Varying a nanobody against a cold-shock protein

The target is a cold-shock protein from Acidimicrobiales, possibly a single domain of it: METDALLDGVVTSWDDPRGLGEITAADGRTFALQCTDLADGSRTTEAGAAVTFGVRPGHRGRWQAVAVTRR

The starting nanobody, numbered straight along its chain rather than by an antibody scheme: QVQLQESGGGLVQPGGSLRLSCSASGSIFSSLALGWYRQALGKQRELVANIGSDGKAIYIDSVKGRFTISRDNAKNMVYLQMNSLKPEDTAVYFCNAKEPTPYGYVGGKQYWGQGTQVTVSS

This is the structural model for those sequences.
């Protein structure tokens, strides 16, 4: 959709066994992170990592991070 | 519903220390995720440190080992202890709080303080 612009953020939560976490953007919004959305294909990251990411609109105000790339 | 107020900013020499405090109003403090963000002149705001309701702290790489975020749920306070300050740390520092959701903090309502200036100059 029209909201595919890239944002800067930081991984603020990461559960490596589940491959799930959260990214927090500069404006404080928090987005869901799945290991399959890491652009390098590594399927792993860590809390504190600086990233750029796209946002995809989701159901009922949920926004998901996509194309997550380490900065 | 939640009001945040920062204090503790000021002018300090490189290598010095400051402790920022942020007081929060409201009854849901212990469930909030709390964070410190900063914005230097001409730059976009960035997260510096975050601490969840579980007490897990995270830091951006540039402050790791120098800054410590902590929370005191009894006093509704979050702190940022800043040691070994560098000129690059000069910025307005903002306190942030997020409400939990069924999905962690994704989509959670946010609250911001008004900011406190930290200036590190030689």
């Amino acid at each position: 959709m029209e909201t595919d612009a890239l944002l800067d953020g930081v991984v603020t939560s990461w559960d490596d066994p589940r491959g799930l976490g959260e990214i927090t953007a500069a404006d404080g919004r928090t987005f869901a992170l799945q290991c399959t959305d890491l652009a390098d294909g590594s399927r792993t990251t860590e809390a504190g990592a600086a990233v750029t990411f796209g946002v995809r609109p989701g159901h009922r105000g949920r926004w998901q991070a996509v194309a997550v790339t380490r900065r | 519903q939640v009001q945040l107020q920062e204090s503790g900013g000021g002018l300090v020499q490189p290598g010095g220390s400051l402790r920022l405090s942020c007081s929060a109003s409201g009854s849901i403090f212990s469930s909030l995720a709390l964070g410190w963000y900063r914005q230097a002149l001409g730059k976009q705001r960035e997260l510096v440190a975050n601490i969840g309701s579980d007490g897990k702290a995270i830091y951006i790489d540039s402050v790791k080992g120098r800054f410590t975020i902590s929370r005191d749920n009894a006093k509704n306070m979050v702190y940022l202890q800043m040691n070994s300050l560098k000129p690059e740390d000069t910025a307005v520092y903002f306190c942030n709080a997020k409400e939990p959701t069924p999905y962690g903090y994704v989509g959670g309502k946010q609250y911001w303080g008004q900011g406190t200036q930290v200036t590190v100059s030689s």

All structures here, and every verdict on whether a change helped binding, were computed rather than measured.

When Lys98 to Leu and Gly104 to Tyr were introduced into CDR3 of the starting design, the first reference, predicted binding was greatly weakened. Lys98 had made a hydrogen bond to the backbone of the target's Gly28, which leucine's side chain cannot do, and Gly104 had only grazed the target's Glu22. The variant could not be placed reliably on the target, and neither change could be singled out as the cause.

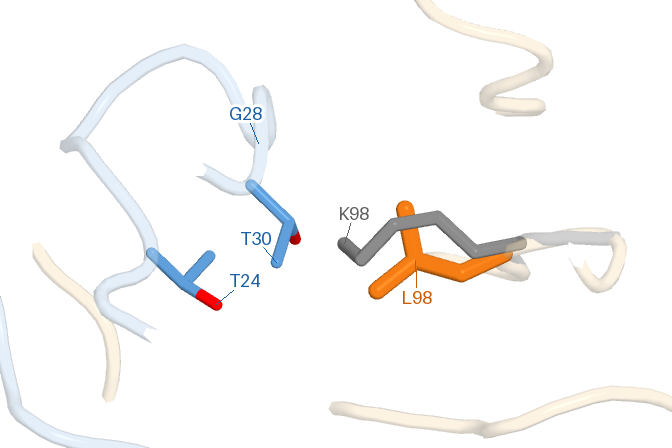
Lys98 to Leu, overlaid on the reference pose near Thr24, Gly28 and Thr30, with the old side chain gray, the new one orange and target residues blue. Throughout, dashed lines are the polar contacts of just the one model drawn; the text goes by what most predictions agree on, which may be fewer bonds.

By the model's reckoning, the variant with Ile58 to Gln in CDR2 and Tyr105 to Phe in CDR3 was a far weaker binder than the reference. Ile58 had rested against the target's Thr12 and Ala47. Glutamine stayed against Thr12 and hydrogen-bonded to its backbone but left Ala47, while Phe105 kept the bond from its own backbone to the target's Glu22. The pose shifted, and the binder's Gln110 lost its bond to the backbone of the target's Asp27. A new hydrogen bond was evidently no guarantee of a better interface.

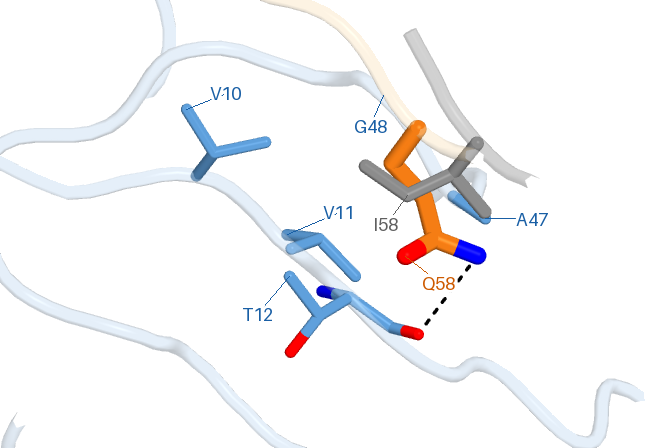
Ile58 to Gln, with the target's Val10, Thr12 and Ala47.

For binding to the target, pairing Tyr103 to Phe with Val106 to Met in CDR3 was predicted to be detrimental. Phenylalanine lay against the target's Arg62 as tyrosine had. Val106 had nestled among the target's Glu22, Thr30, Phe31 and Ala32; the longer methionine gave up Glu22, reached Arg62 and made a backbone hydrogen bond to Thr30. Elsewhere, the binder's Lys98 settled against Gly28 and its Ile58 left Ala47. These exchanges did not clearly explain the decline.

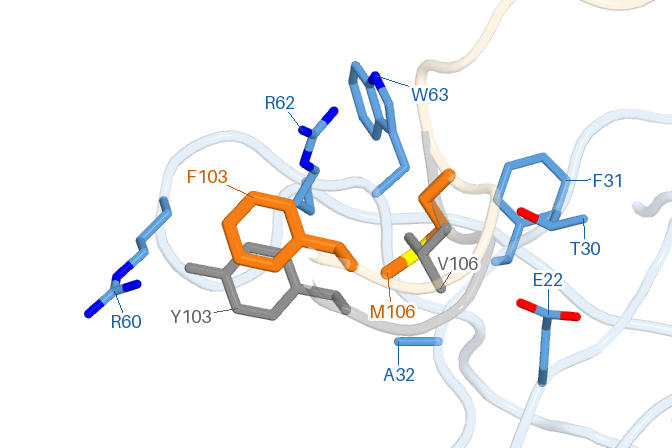
Val106 to Met and Tyr103 to Phe, with the target's Glu22, Thr30, Phe31, Ala32 and Arg62.

Between the reference and a variant carrying Lys98 to Asp and Tyr105 to Ser, the better predicted binder was the reference, by a wide margin. No dependable pose emerged. Aspartate put a negative charge where lysine had bonded to the target's Gly28, next to the acidic Asp27, and serine removed an aromatic ring. Either could have been costly.

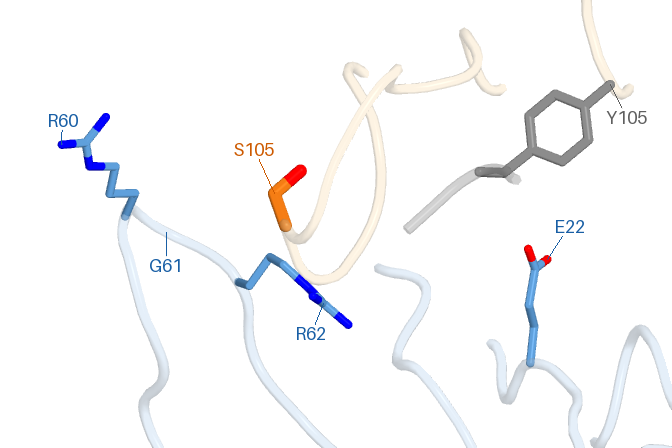
Tyr105 to Ser, overlaid on the reference pose near the target's Glu22, Arg60 and Arg62.

Were Pro102 to Leu and Tyr103 to Gly adopted in CDR3, the target would be held about equally tightly, the prediction said. Neither proline nor leucine at 102 made lasting contact. Tyr103 had leaned on the target's Arg62, whereas glycine merely brushed Arg62 and Glu22, suggesting that the ring contributed little. The starting design remained the reference.

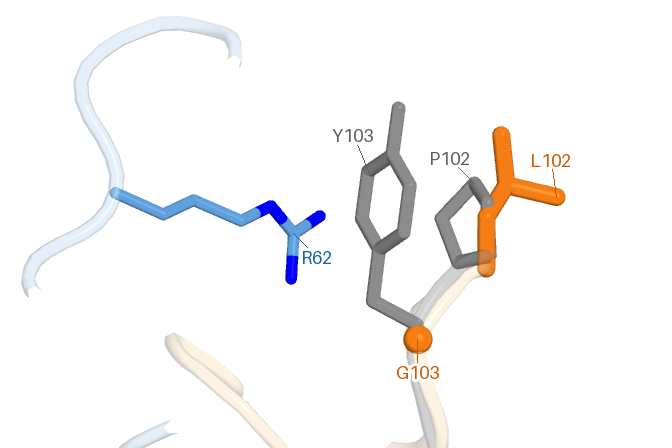
Pro102 to Leu and Tyr103 to Gly, with the target's Arg62.

As for Tyr103 to Lys with Gly104 to Ser, the binder ended up with much worse predicted binding. Lysine lost the contact with the target's Arg62, and serine skimmed Glu22 as glycine had. Since the ring at 103 had just appeared dispensable, the contacts explained little. The loop may have needed glycine's flexibility at 104, though the pairing left that untested.

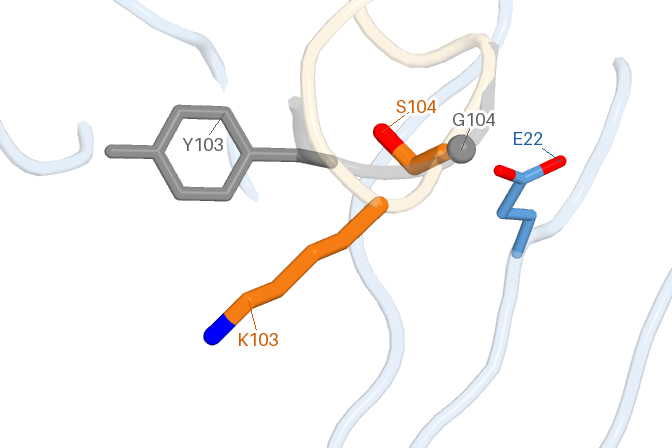
Tyr103 to Lys and Gly104 to Ser near the target's Glu22, with the reference overlaid on the variant's pose.

When Asn50 to Tyr in CDR2 and Lys98 to Thr in CDR3 were introduced, predicted binding improved. Tyrosine sat against the target's Thr12 as asparagine had, but offered a broader surface. Threonine gave up lysine's bond to the target's Gly28 and only grazed Gly28 and Thr30.

The rest of CDR3 gained contacts. Tyr105 now lay against the target's Thr30, Gly107 formed a backbone-to-backbone hydrogen bond with that same strand residue, and Gln110 moved its bond from the backbone of Asp27 to that of Arg29. A shorter residue at 98 may have let the loop settle onto the strand, but the credit could not be divided. Both changes were carried into a new reference.

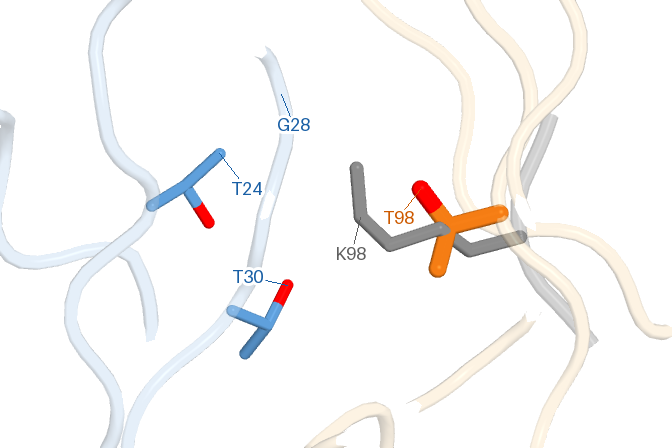
Lys98 to Thr, with the target's Thr24, Gly28 and Thr30.

The model reckoned the variant with Tyr50 to Thr and Tyr105 to Asn a much weaker binder than this reference, and found no trustworthy pose for it. The two rings had covered the target's Thr12 and Thr30, respectively. Small polar replacements would probably bury less of both.

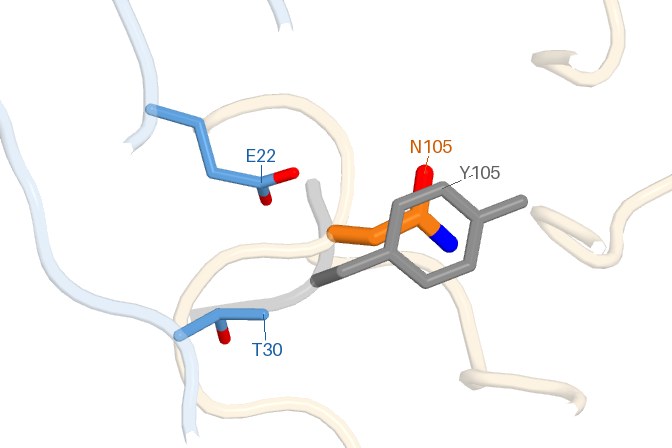
Tyr105 to Asn, with the target's Glu22 and Thr30.

For binding, Tyr105 to Leu on its own was computed to be severely detrimental, again without a reliable pose. Tyrosine had bonded to the target's Glu22 through its backbone, which leucine could in principle also do, so the loss pointed to the side chain. A branched hydrophobic group apparently could not stand in for the flat, hydroxyl-bearing ring against Thr30.

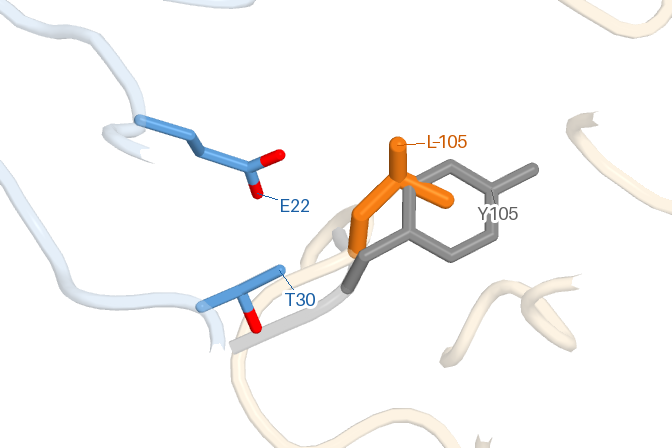
Tyr105 to Leu, with the target's Glu22 and Thr30.

Of the reference and the Tyr105 to His variant, the better modelled binder was the reference, though the gap was smaller than with leucine. Histidine preserved the backbone bond to the target's Glu22 but no longer rested on Thr30. Its smaller ring seemed able to support the pose without matching tyrosine's coverage.

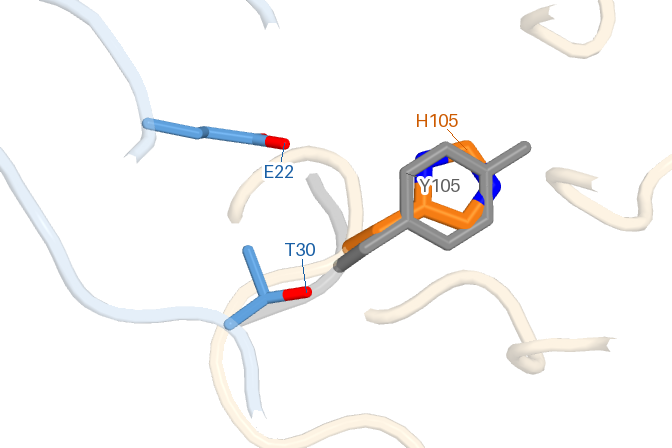
Tyr105 to His, with the target's Glu22 and Thr30.

Should Tyr50 to Asn and Val106 to Gly be adopted, the target would be expected to be held far more weakly. The variant had no convincing pose. Asparagine at 50 had been compatible with one in the starting design, so suspicion fell more on glycine, which removed the side chain lodged against the target's Glu22, Phe31 and Ala32. That change was not tested alone, however.

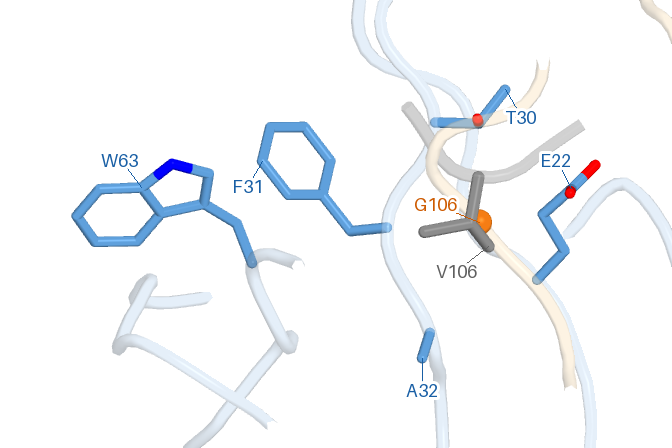
Val106 to Gly, with the target's Glu22, Thr30, Phe31, Ala32 and Trp63.

As for Ile58 to Val in CDR2 with Gln110 to Tyr in CDR3, the binder came out better in the prediction. Valine, one carbon shorter, kept both contacts with the target's Thr12 and Ala47. Tyrosine lost glutamine's bond to the backbone of the target's Arg29 but still lay over Gly28 and Arg29, where a flat ring could plausibly cover exposed backbone. In the framework, Tyr37 traded contact with Gly28 for a hydrogen bond to the backbone of the target's Ala25, and Ile60 came against Val10. The pair, its separate effects unknown, became part of the reference.

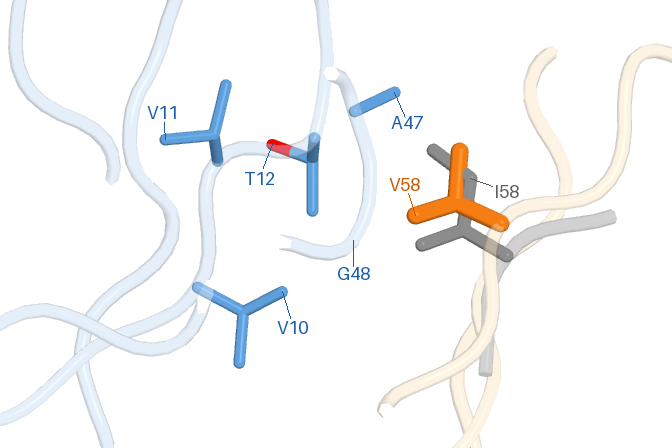
Ile58 to Val, with the target's Val10, Thr12 and Ala47.

When Tyr103 to Asp and Gly107 to Tyr were put into that reference, predicted binding fell sharply and no credible pose was found. Aspartate replaced the ring beside the target's Arg62 and brought a negative charge into the vicinity of Glu22. Gly107 had bonded backbone to backbone with the target's Thr30, a close approach that may have left no room for a bulky ring. Either change could have been responsible.

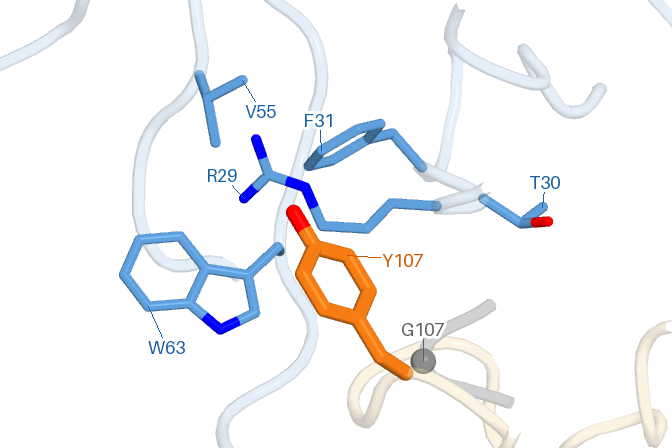
Gly107 to Tyr, overlaid on the reference pose near the target's Arg29, Thr30, Phe31 and Trp63.

In the model's estimation, the Thr98 to Leu variant was a far weaker binder than the reference. Threonine had lightly touched the target's Gly28 and Thr30, and leucine did likewise while also grazing Thr24. Such faint contacts did not account for so large a drop. Length alone seemed an unlikely cause, since lysine had been accommodated, but leucine's branched, nonpolar end may have suited this spot poorly.

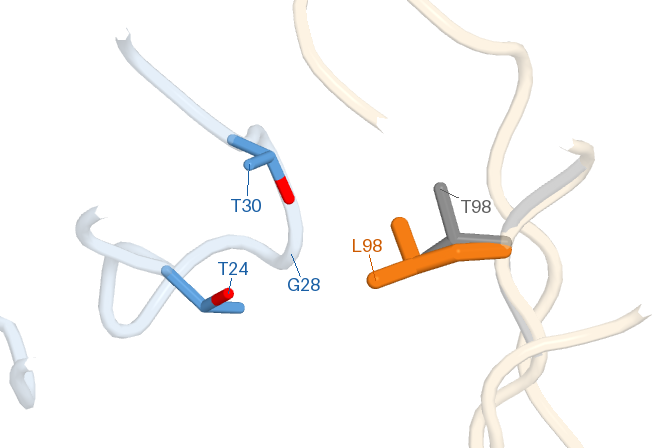
Thr98 to Leu, with the target's Thr24, Gly28 and Thr30.

For binding to the target, Tyr103 to Asn was predicted to be beneficial. Asparagine abandoned the contact with the target's Arg62 and only skimmed Glu22 and Ala32, while the binder's Val106 gained contact with the target's Trp63. The benefit was therefore probably indirect, perhaps from the loop seating Val106 more snugly. This variant became the reference.

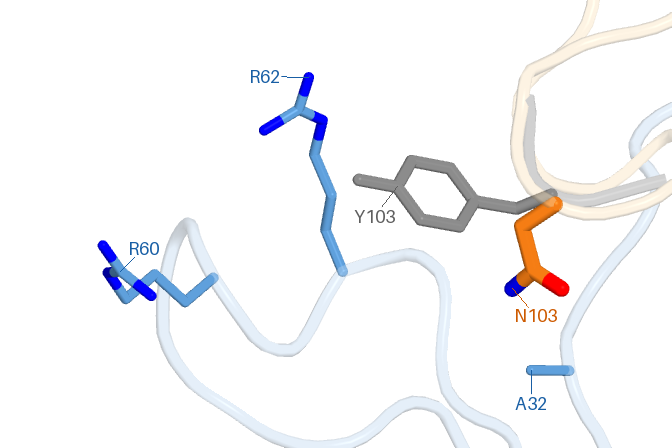
Tyr103 to Asn, with the target's Ala32, Arg60 and Arg62.

Between the reference and a variant with Tyr50 to Phe and Val106 to Gly, the prediction strongly favored the reference. The variant lacked a dependable pose. Phenylalanine retained a ring that could face the target's Thr12, whereas glycine removed the side chain touching Glu22, Phe31, Ala32 and Trp63. Glycine at 106 had now fared badly with two different partners, which implicated it without clearing the loss of the hydroxyl at 50.

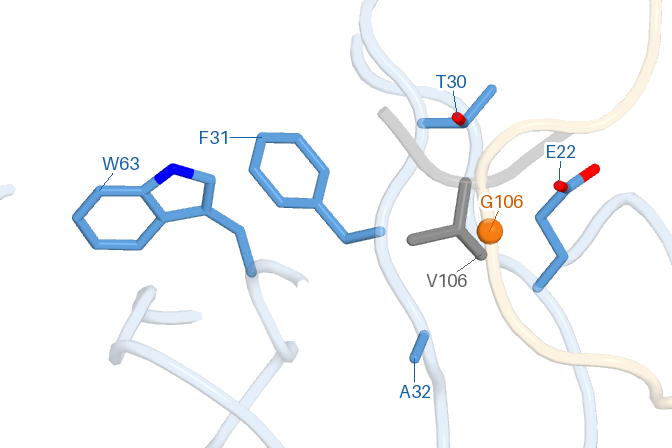
Val106 to Gly, beside the target's Glu22, Phe31, Ala32 and Trp63.

Were Tyr105 to Lys and Tyr110 to Lys adopted, the modelled hold on the target would be much weaker. No reliable pose was obtained. Flexible, charged chains replaced the rings lying on the target's Thr30 and on Gly28 and Arg29, and lysine at 110 may also have been repelled by that arginine.

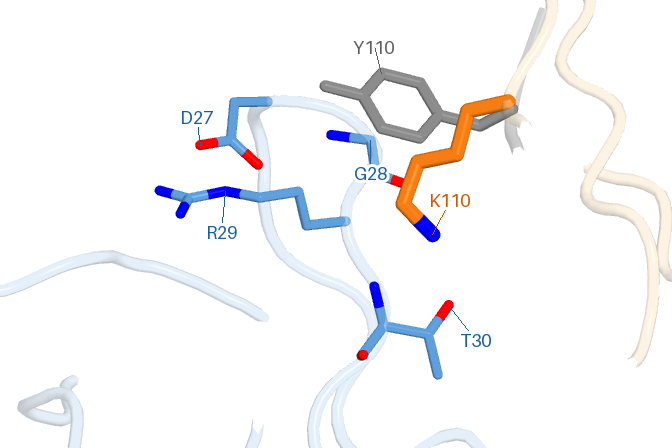
Tyr110 to Lys, overlaid on the reference pose near the target's Asp27, Gly28, Arg29 and Thr30.

As for Asn103 to Arg, the binder was predicted to bind about as well as before. Arginine brushed the target's Glu22 and Ala32 as asparagine had, and extended to Trp63 and Gln64 without engaging either firmly. This suggested a peripheral position with room for very different side chains. The reference kept asparagine.

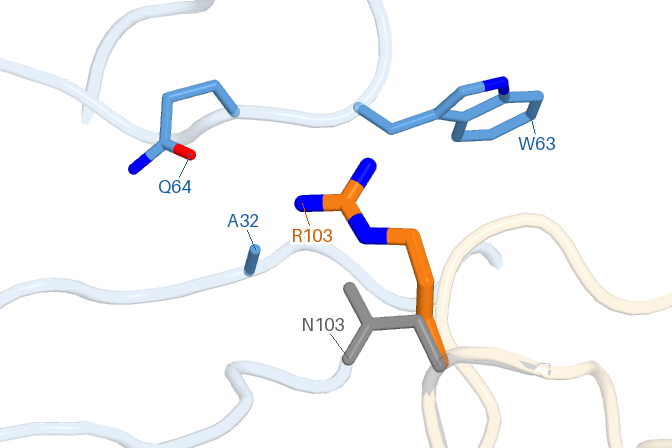
Asn103 to Arg, with the target's Ala32, Trp63 and Gln64.

When Tyr105 to Trp and Tyr110 to Trp were introduced together, computed binding was greatly weakened, and the variant could not be positioned with confidence. The tyrosines had lain along the target's Gly28 to Thr30 stretch. Tryptophan is aromatic too, but its wider double ring may not have fitted at one or both sites.

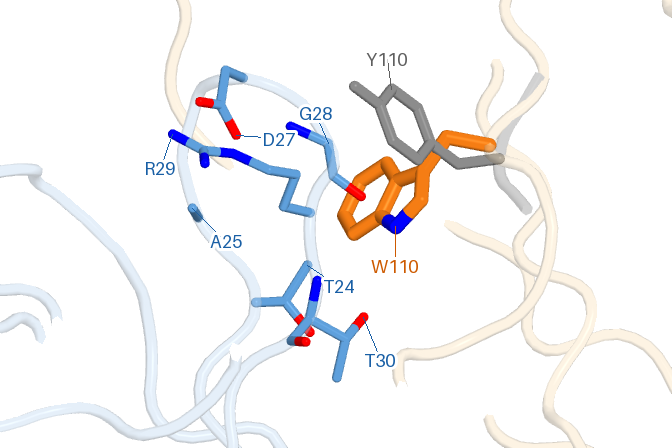
Tyr110 to Trp, overlaid on the reference pose near the target's Asp27, Gly28, Arg29 and Thr30.

The best design overall carried Asn50 to Tyr, Ile58 to Val, Lys98 to Thr, Tyr103 to Asn and Gln110 to Tyr. It was predicted to bind far better than the starting nanobody, with a confidently modelled interface.

Its sequence was: QVQLQESGGGLVQPGGSLRLSCSASGSIFSSLALGWYRQALGKQRELVAYIGSDGKAVYIDSVKGRFTISRDNAKNMVYLQMNSLKPEDTAVYFCNATEPTPNGYVGGKYYWGQGTQVTVSS

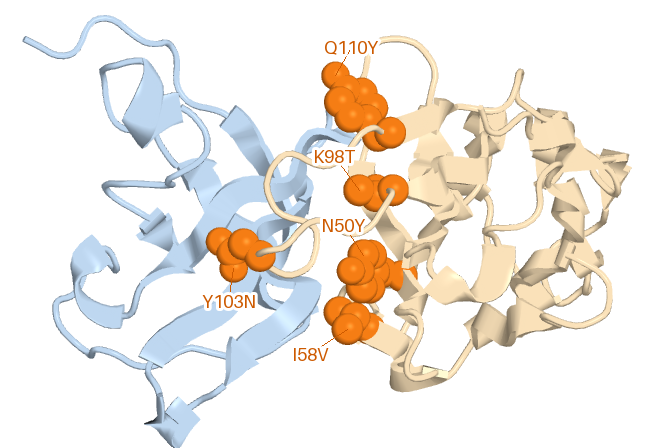
The whole final complex, with the target pale blue, the binder pale orange and the side chains that differ from the start as orange spheres.

For this target, the predictions favored a CDR3 lying closely along the strand from Gly28 to Ala32. That meant tyrosine at binder position 105, against the target's Thr30 with its backbone bonded to Glu22; a compact hydrophobic valine at 106, against Glu22, Phe31, Ala32 and Trp63; glycine at 107, bonded to the backbone of Thr30; and tyrosine at 110, over Gly28 and Arg29. In CDR2 they favored tyrosine at 50 against the target's Thr12 and a small hydrophobic residue at 58 against Thr12 and Ala47, although the changes at 50, 58 and 110 were only ever tested in pairs. Framework residues completed the interface, with Leu47 and Ile60 on the target's Val10, Tyr37 and Gln44 at Ala26, and Trp112 on Asp27 and Gly28.

At the margins, the predictions preferred threonine at 98 and accepted asparagine or arginine at 103. They argued most directly against leucine at 98 and against replacing Tyr105, and more tentatively, on the evidence of paired changes, against removing the side chain at 106 or adding one at Gly104 or Gly107.